Mutational analysis of a nanobody designed against TerB

The target is the tellurite resistance protein TerB from Flavobacteriaceae.

Target sequence: MKSNENHWSKTELQIYILLLCANADSIETEEEMELIKSKTNMQTLKKLYNEYTGDSEDERLEKISKNLQFHDFTHMELMEFREEINEVFHADKKFTMMERNLDRILDNIIY

Starting nanobody, numbered sequentially rather than by an antibody scheme: QVQLQESGGGLVQAGGSLRLSCAASGRTSNLNSMGWFRQAPGKEREFVTAILWDGDSTNYADSVKGRFTISRDNAKNTAYLQMNSLKPEDTAVYYCAGTGLLINTSEKFYRYWGQGTQVTVSS

Predicted complex (target, then binder):
Amino acid sequence: MKSNENHWSKTELQIYILLLCANADSIETEEEMELIKSKTNMQTLKKLYNEYTGDSEDERLEKISKNLQFHDFTHMELMEFREEINEVFHADKKFTMMERNLDRILDNIIY
Amino acid sequence: QVQLQESGGGLVQAGGSLRLSCAASGRTSNLNSMGWFRQAPGKEREFVTAILWDGDSTNYADSVKGRFTISRDNAKNTAYLQMNSLKPEDTAVYYCAGTGLLINTSEKFYRYWGQGTQVTVSS
């Protein structure tokens, strides 16, 4: 069976997760998108946005989990990444169910 | 894990140019972004610029846009800061910084730091 285990770069993984956060309630805002744009380039953002819109919710979480485990993030880097995720969640919205799902994924990798 | 070493600092006259280098060694797979912060005497350390390690995405502080250019050489694991049209207010210790995260202007997201190199711009 040909594996569809395409691996994102660390940049792509982080952008994909931030896009998930920005769209957690199906309403992306100018503040969230400007924050994400400040972290990367439009070419990469456009590529990941297109992939994101084509994925189901289950596919998104599965891809994130696999790519987080593939990359050699240290425990501290994952904790710092939580702070970056929180930056996007707090730009213009409150705690969501998607934030809980991401926290569970990160906890499973850390612990 | 990751060691960063700056070089290229020194004394230069106003209007002059200087090129800083930051060589990364160790577990460079842990790097996703590299950048520069600076600290003038009596001031807090401030963001200057950063670049994504596997792309050419960049971010510049307003005070240096159009004068400074960050670039990278993947083969050498080295980032460069080309500083043109230098002004006395650019005088500072310049720190190379690295992170496994995306570009950020806040220093709290940068795990790896060099020891700093002095840049002095005389009038």
């Amino acid at each position: 069976m040909k594996s569809n285990e395409n691996h994102w770069s660390k940049t792509e993984l982080q952008i994909y997760i931030l896009l998930l956060c920005a769209n957690a309630d199906s309403i992306e805002t100018e503040e969230e998108m400007e924050l994400i744009k400040s972290k990367t380039n439009m070419q990469t953002l456009k590529k990941l946005y297109n992939e994101y819109t084509g994925d189901s919710e289950d596919e998104r979480l599965e891809k994130i989990s696999k790519n987080l485990q593939f990359h050699d993030f240290t425990h501290m880097e994952l904790m710092e990444f939580r702070e970056e995720i929180n930056e996007v969640f707090h730009a213009d919205k409150k705690f969501t169910m998607m934030e809980r799902n991401l926290d569970r994924i990160l906890d499973n990798i850390i612990y | 894990q990751v060691q960063l070493q700056e070089s290229g600092g020194g004394l230069v006259q106003a209007g002059g140019s200087l090129r800083l280098s930051c060589a990364a060694s160790g577990r460079t797979s842990n790097l996703n972004s590299m950048g520069w912060f600076r600290q003038a005497p009596g001031k807090e350390r401030e963001f200057v610029t950063a670049i994504l390690w596997d792309g050419d995405s960049t971010n510049y502080a307003d005070s240096v846009k159009g004068r400074f250019t960050i670039s990278r050489d993947n083969a050498k694991n080295t980032a460069y800061l080309q500083m043109n049209s230098l002004k006395p207010e650019d005088t500072a210790v310049y720190y190379c910084a690295g992170t496994g995260l995306l570009i950020n202007t806040s220093e709290k997201f940068y795990r790896y730091w060099g020891q700093g190199t002095q840049v002095t711009v005389s009038s």

However plausible, the structures and binding effects described here are computed predictions, not measurements.

Trial 1. The predicted affinity for D54N is compromised. In the starting design, Asp54 of the binder's CDR2 forms a hydrogen bond with Ser9 in a target loop, whereas the asparagine variant cannot be placed reliably. Because the two side chains are similar in size, the loss may reflect a need for the carboxylate, a stronger hydrogen-bond acceptor than the amide. The starting design remains the current lead.

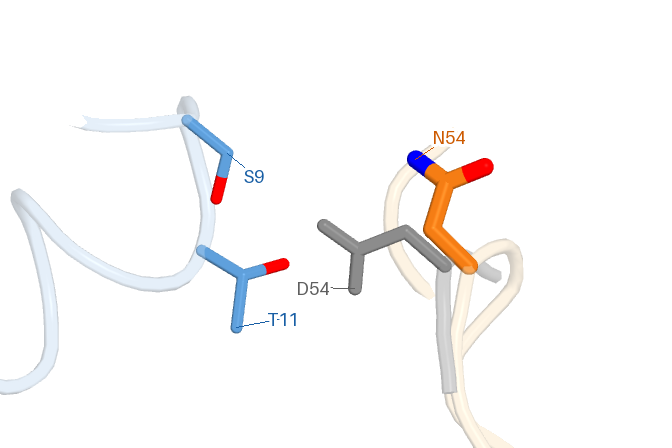
D54N beside target Ser9 and Thr11, with the old side chain in gray, the new one in orange and target residues in blue. Only one of the repeated predictions is pictured each time, with dashes for its possible hydrogen bonds; the description keeps to bonds found in a majority of the models.

Trial 2. In terms of binding, the L102P variant is predicted to be severely impaired. Leu102 of CDR3 rests against target Thr11, Gln14, Ile15 and Lys39, and its backbone hydrogen-bonds to Gln14. No dependable bound arrangement emerges with proline, which has a shorter reach, lacks a backbone NH and restricts the loop's shape. Any of these could contribute, and the mutation is discarded.

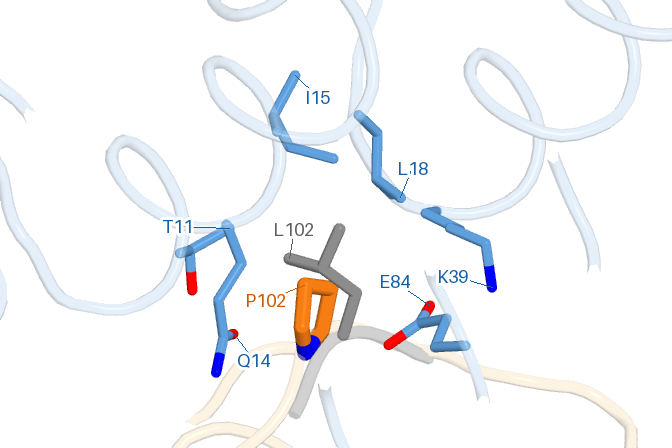
L102P among target Thr11, Gln14, Ile15, Leu18, Lys39 and Glu84.

Trial 3. Provided G55Q is present, the binder's hold on the target is expected to tighten. Gly55 of CDR2 has no stable contact, while glutamine hydrogen-bonds to target Thr40, Asn41 and Thr44, including the Asn41 backbone. Its long polar side chain apparently more than repays two losses elsewhere: the packing of binder Leu52 against target Thr40, and the bond from binder Asn59 to the backbone of target Ser38. This variant becomes the current lead.

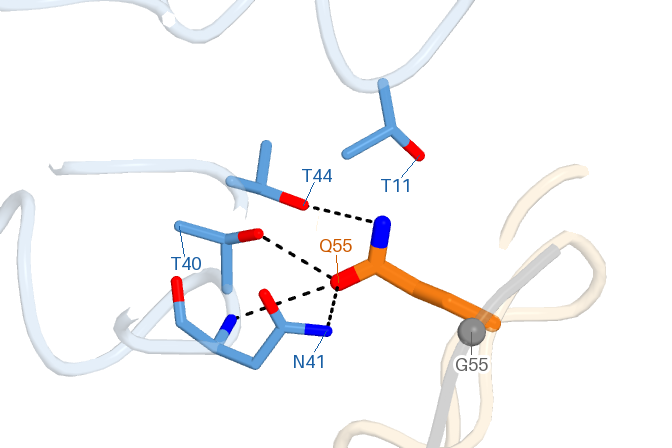
G55Q with target Thr11, Thr40, Asn41 and Thr44.

Trial 4. The modelled affinity for L52N + L101F is reduced. In CDR2, Leu52 only grazes target Thr11, Lys39 and Thr40, whereas asparagine bonds to the Lys39 backbone. In CDR3, Leu101 lies against target Glu80 and Phe81, and phenylalanine extends this contact to Gln14, Phe73 and Glu77. Binder Asp54 and Gln55 gain contacts around target Ser9 to Thr11, but binder Gln55 and Ser57 lose their bonds to the target's Asn41 backbone, and binder Gly100 its bond to target Gln14. The trial cannot apportion the loss between the mutations, and the pair is not kept.

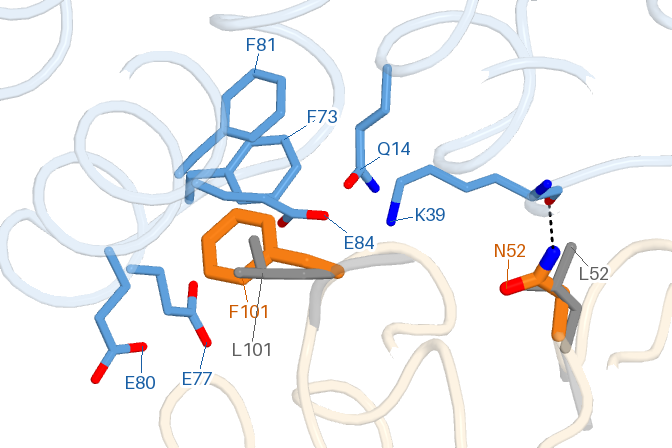
L52N + L101F with target Gln14, Lys39, Phe73, Glu77, Glu80 and Phe81.

Trial 5. The S29W variant is impaired in computed binding. Ser29 of CDR1 makes only marginal contact with target Lys10 and Asp72, and tryptophan does the same despite its much larger surface. The contacts do not explain the decline, and serine stays.

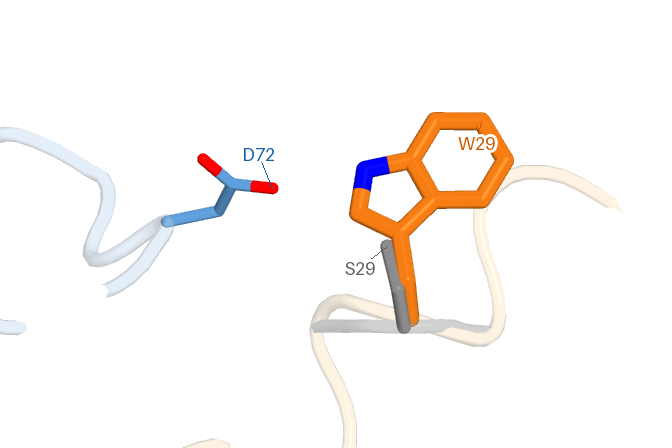
S29W near target Asp72.

Trial 6. With G100W + N104D present, the binder's hold is predicted to loosen greatly. In the current lead, the backbone of CDR3 Gly100 hydrogen-bonds to target Gln14, and binder Asn104 lightly brushes target Lys39 and Glu84. The double mutant yields no trustworthy model of the complex. A bulky ring in place of glycine and a new negative charge near Glu84 are both possible causes, and neither mutation is carried forward.

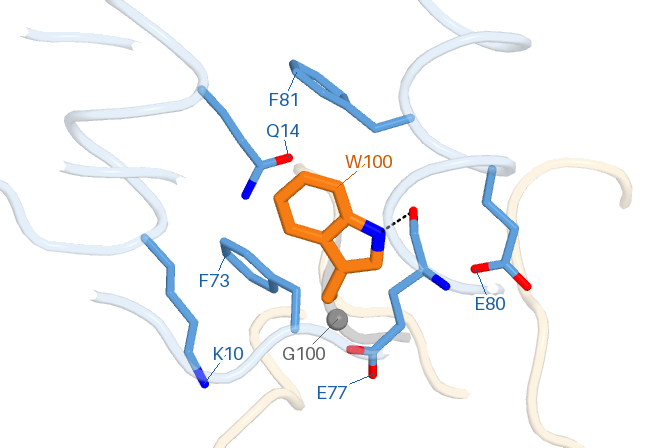
G100W with target Lys10, Gln14, Phe73, Glu77, Glu80 and Phe81.

Trial 7. The predicted affinity for G100Y is lower. Tyrosine preserves glycine's backbone bond to target Gln14, lies against Glu77 and Glu80, and hydrogen-bonds to the backbone of Glu77, Glu80 and Phe81 in a target helix. Binder Asn30 and Leu52 also gain contacts, but binder Asn32 leaves target Lys10 and binder Gln55 loses its bond to the target's Asn41 backbone. Accommodating a ring here may cost more than the added contacts return, and glycine is retained.

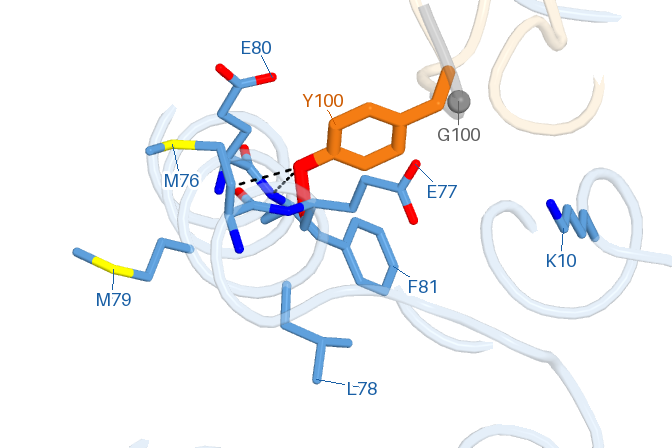
G100Y beside target Lys10 and the stretch from Met76 to Phe81.

Trial 8. As regards binding, the L101H + F109R variant is modelled as severely impaired. Both original CDR3 residues cover a helical stretch of the target, Leu101 at Glu80 and Phe81, and Phe109 at Glu83, Glu84 and Glu87. The variant's position on the target is too uncertain to interpret. Although acidic, this surface may favor nonpolar cover over polar or cationic partners, but the two effects are not separated. The current lead stands.

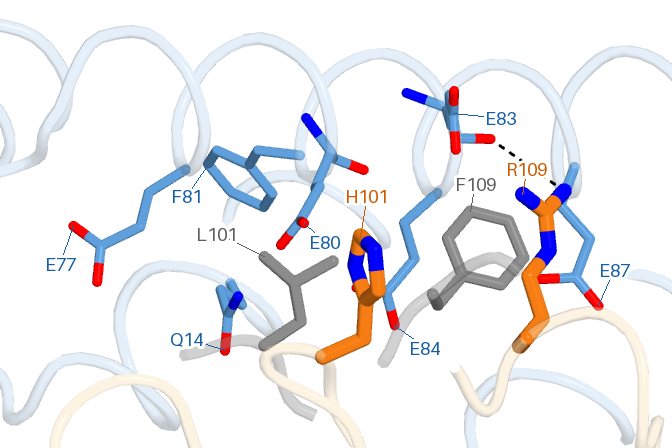
L101H + F109R with target Glu80, Phe81, Glu83, Glu84 and Glu87.

Trial 9. With N59K in place, the binder's hold is expected to stay about the same. Asn59 of CDR2 only skims target Ser38, and lysine finds no lasting partner. Elsewhere, target Glu87 exchanges a salt bridge with binder Lys108 for a hydrogen bond with binder Asn104. Position 59 seems peripheral, and the mutation is not adopted.

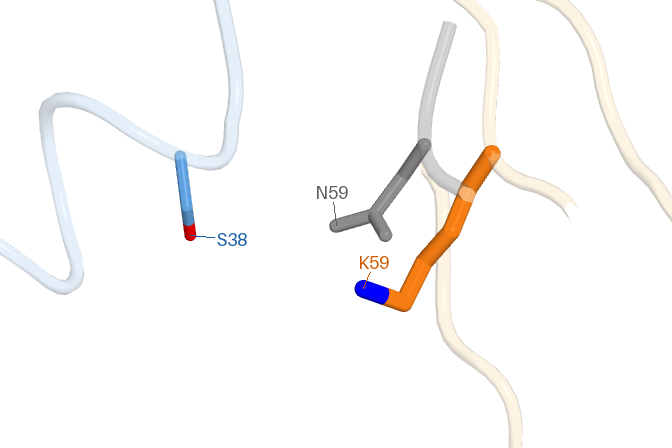
N59K near target Ser38.

Trial 10. The computed affinity for L52I is compromised. Binder Leu52 sits loosely beside target Thr11, Lys39 and Thr40, while isoleucine settles against Thr11. Branching closer to the backbone might suit this part of CDR2 poorly, but the contacts themselves offer no reason for the decline. The current lead is unchanged.

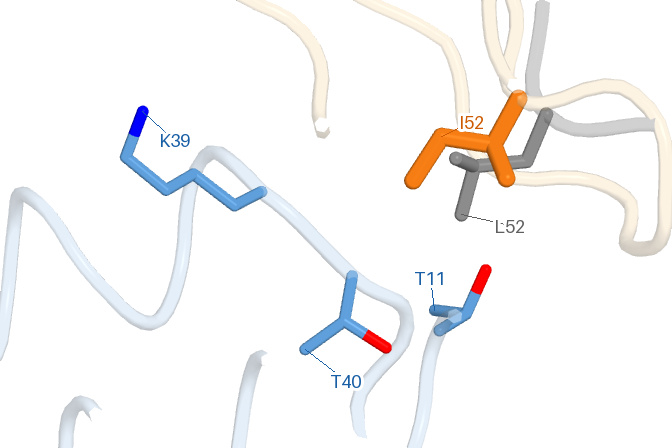
L52I with target Thr11, Lys39 and Thr40.

Trial 11. In predicted binding, the G100Y + I103L variant is impaired. In CDR3, Tyr100 keeps the backbone bond to target Gln14 and leans on Glu77, while Leu103 retains a backbone bond to target Lys39, as isoleucine has, and adds packing there. Binder Asn30 and Asn104 gain contacts, but binder Asn32 and Gln55 suffer the same losses as with G100Y alone. Tyrosine is therefore the likelier cause, with leucine failing to compensate, and both are dropped.

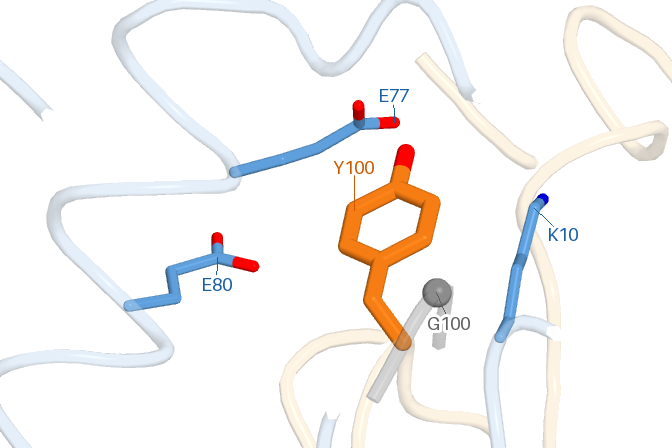
G100Y with target Lys10, Glu77 and Glu80.

Trial 12. Provided S57T is present, the binder's hold is predicted to tighten. Ser57 of CDR2 rests against target Thr40 and hydrogen-bonds to the Asn41 backbone, and threonine keeps only the packing. The contacts alone thus do not account for the gain, although the added methyl group may fit the target loop more snugly or steady CDR2. The current lead now carries G55Q + S57T.

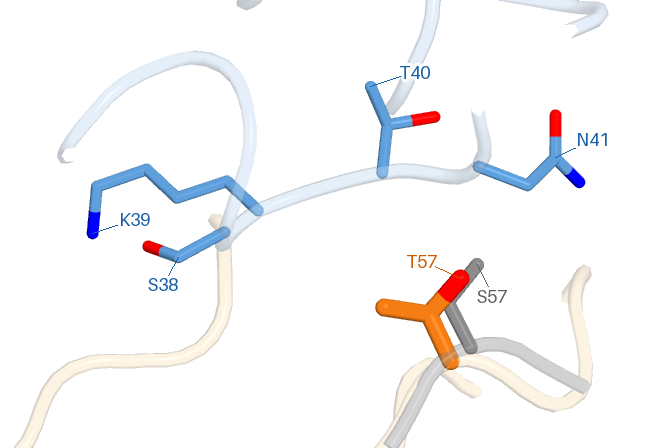
S57T beside target Ser38, Lys39, Thr40 and Asn41.

Trial 13. The modelled affinity for L101S is sharply reduced. Binder Leu101 covers target Glu80 and Phe81, but serine reaches only Glu80. CDR2 gains some contacts, while CDR1 loses the salt bridge from Arg27 to target Asp72 and the contacts of Ser29 and Asn32 with target Lys10. Leucine's nonpolar contact with the Phe81 ring probably helps seat the whole binder, and it is retained.

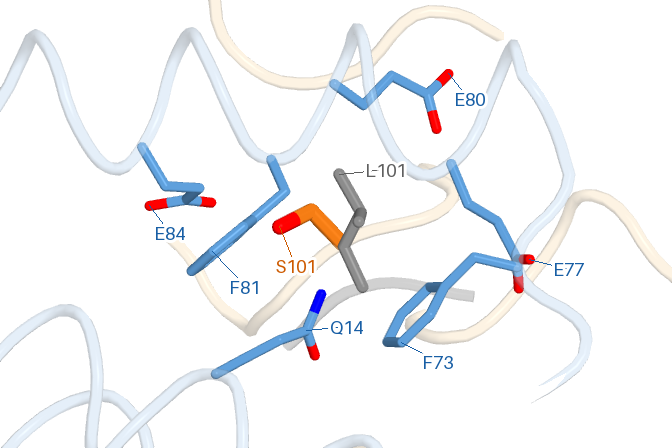
L101S among target Gln14, Phe73, Glu77, Glu80, Phe81 and Glu84.

Trial 14. Binding of the N104E variant is predicted to be impaired. Where binder Asn104 scarcely meets target Lys39 and Glu84, glutamate forms a salt bridge with the lysine but also presses close to the like-charged Glu84. The salt bridge between binder Arg111 and target Glu80 disappears as well. These costs plausibly outweigh the new ion pair, and the mutation is set aside.

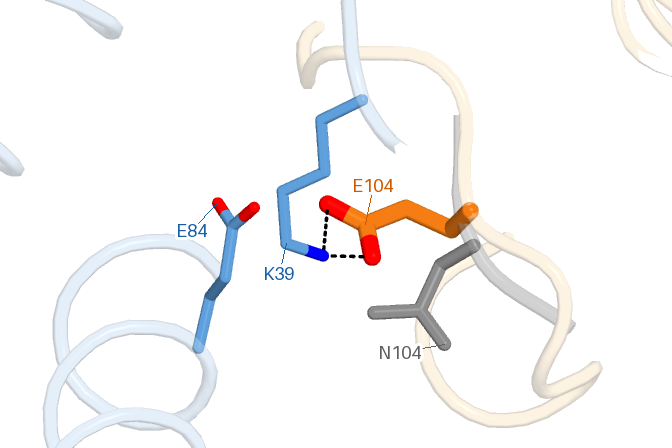
N104E with target Lys39 and Glu84.

Trial 15. With L101F present alone, the binder's hold is expected to loosen. Phenylalanine again extends leucine's contact with target Glu80 and Phe81 to Gln14, Phe73 and Glu77, yet the broader footprint brings no benefit. Together with the serine result, this suggests a site suited to a medium-sized aliphatic side chain. It also means that L101F could suffice to explain the decline in trial 4. The binder keeps Leu101.

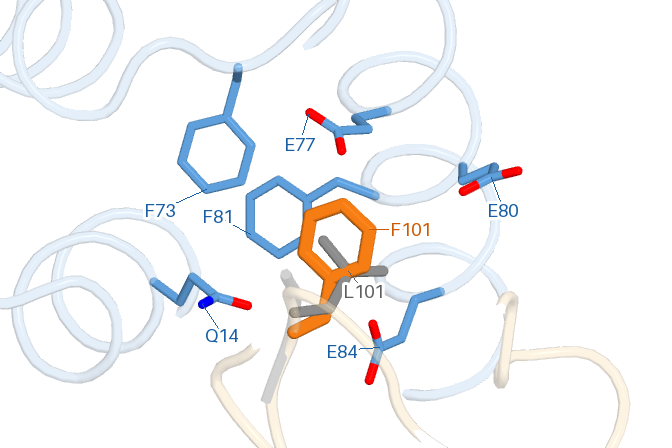
L101F among target Gln14, Phe73, Glu77, Glu80, Phe81 and Glu84.

Trial 16. The predicted affinity for R27K is essentially unaltered. Arg27 of CDR1 forms a salt bridge with Asp72 in a target loop, whereas lysine keeps the charge but makes only glancing contact. The close ion pair appears to contribute little, as is common where water competes for charged groups. Arginine remains in the current lead.

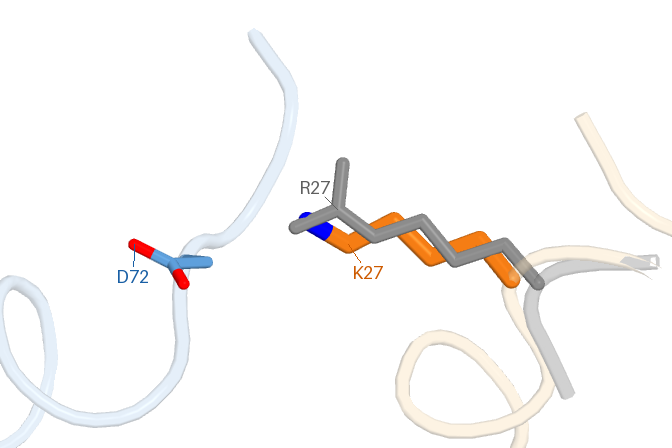
R27K near target Asp72.

Trial 17. In terms of binding, the L52N + D54E variant is predicted to be improved. Binder Leu52 lies against target Thr11, and asparagine replaces that packing with a hydrogen bond. Binder Asp54 already bonds to target Ser9 and Thr11; glutamate keeps these bonds, reaches the backbone of Lys10 and Thr11, and rests against Thr11. The longer side chain may bring its carboxylate nearer the start of this helix, where free backbone NH groups welcome a negative charge. Neither mutation is tested alone, so the credit belongs to the pair, and both join the current lead.

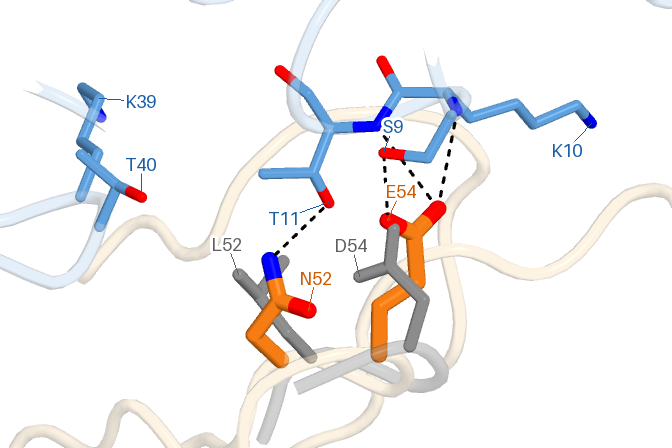
L52N + D54E with target Ser9, Lys10, Thr11, Lys39 and Thr40.

Trial 18. When L102H is present, the binder's hold is predicted to loosen greatly. Histidine keeps leucine's backbone bond to target Gln14 and its packing against Gln14 and Lys39, and adds hydrogen bonds to Gln14 and Glu84 and contact with Phe81. However, it gives up target Thr11 and Ile15, and the backbone bond of binder Gly100 moves from target Gln14 to Lys10. New polar contacts seem a poor substitute for leucine's nonpolar fit, and the mutation is rejected.

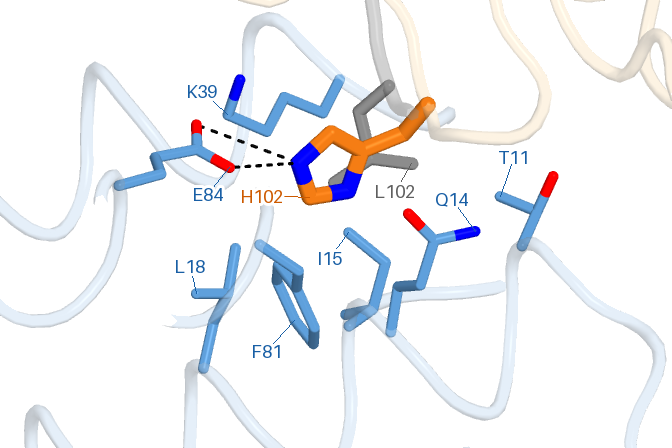
L102H among target Thr11, Gln14, Ile15, Lys39, Phe81 and Glu84.

Trial 19. The computed affinity for Q55G is compromised. Restoring glycine removes the hydrogen bonds from binder Gln55 to target Thr40 and Thr44. Binder Asn52 also loses its bond to target Thr11, and binder Glu54 its bonds to the backbone of target Lys10 and Thr11. New CDR1 contacts with target Asp72 and Glu77 do not make up the difference. Glutamine appears to support its CDR2 neighbors as well as making its own contacts, and it stays.

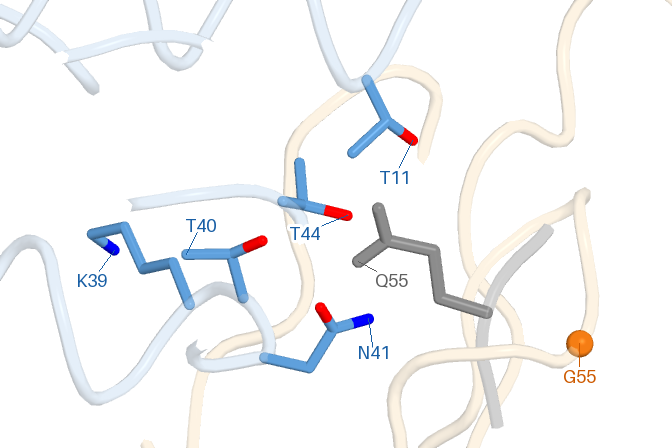
Q55G with target Thr11, Lys39, Thr40, Asn41 and Thr44.

The best design overall is that of trial 17, which carries L52N + D54E + G55Q + S57T, all in CDR2. It is predicted to bind far better than the starting nanobody, with moderate confidence in the modelled interface.

Final sequence: QVQLQESGGGLVQAGGSLRLSCAASGRTSNLNSMGWFRQAPGKEREFVTAINWEQDTTNYADSVKGRFTISRDNAKNTAYLQMNSLKPEDTAVYYCAGTGLLINTSEKFYRYWGQGTQVTVSS

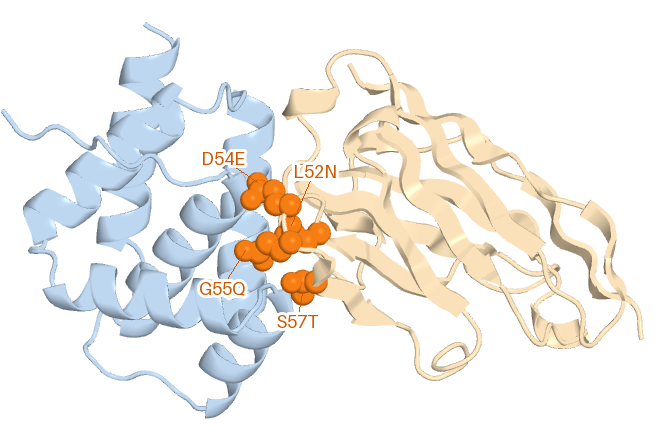
The whole final complex, with the target in pale blue, the binder in pale orange and the side chains that differ from the start as orange spheres.

Against this target, the predictions favor a CDR3 that presents closely fitted nonpolar side chains to the helices. Binder Leu101 covers target Glu80 and Phe81, and binder Leu102 lies among target Thr11, Gln14, Ile15 and Lys39; every replacement tried for either lowers predicted binding. Glycine is favored at binder position 100, whose backbone bonds to target Gln14. The binder's Ile103 at target Lys39, Phe109 at target Glu83, Glu84 and Glu87, and Arg111 at target Met76 and Glu80 complete this surface, while Asn32 of CDR1 meets target Lys10 and Thr11. None of these four is tested individually.

In CDR2, the predictions favor polar side chains with enough reach to form hydrogen bonds: Asn52 and Glu54 together at target Ser9 to Thr11, and Gln55 at target Thr40 and Thr44. Binder Thr57 adds compact packing against target Lys39 and Thr40, whereas lysine at binder position 27 or 59 makes little difference. In the binder, the predictions disfavor aromatic residues at 29, 100 and 101, serine at 101, proline or histidine at 102, isoleucine at 52, a neutral amide at 54, and an acid at 104 beside target Glu84. Several disfavored variants add contacts, so suitable shape and charge appear to matter more here than the breadth of the interface.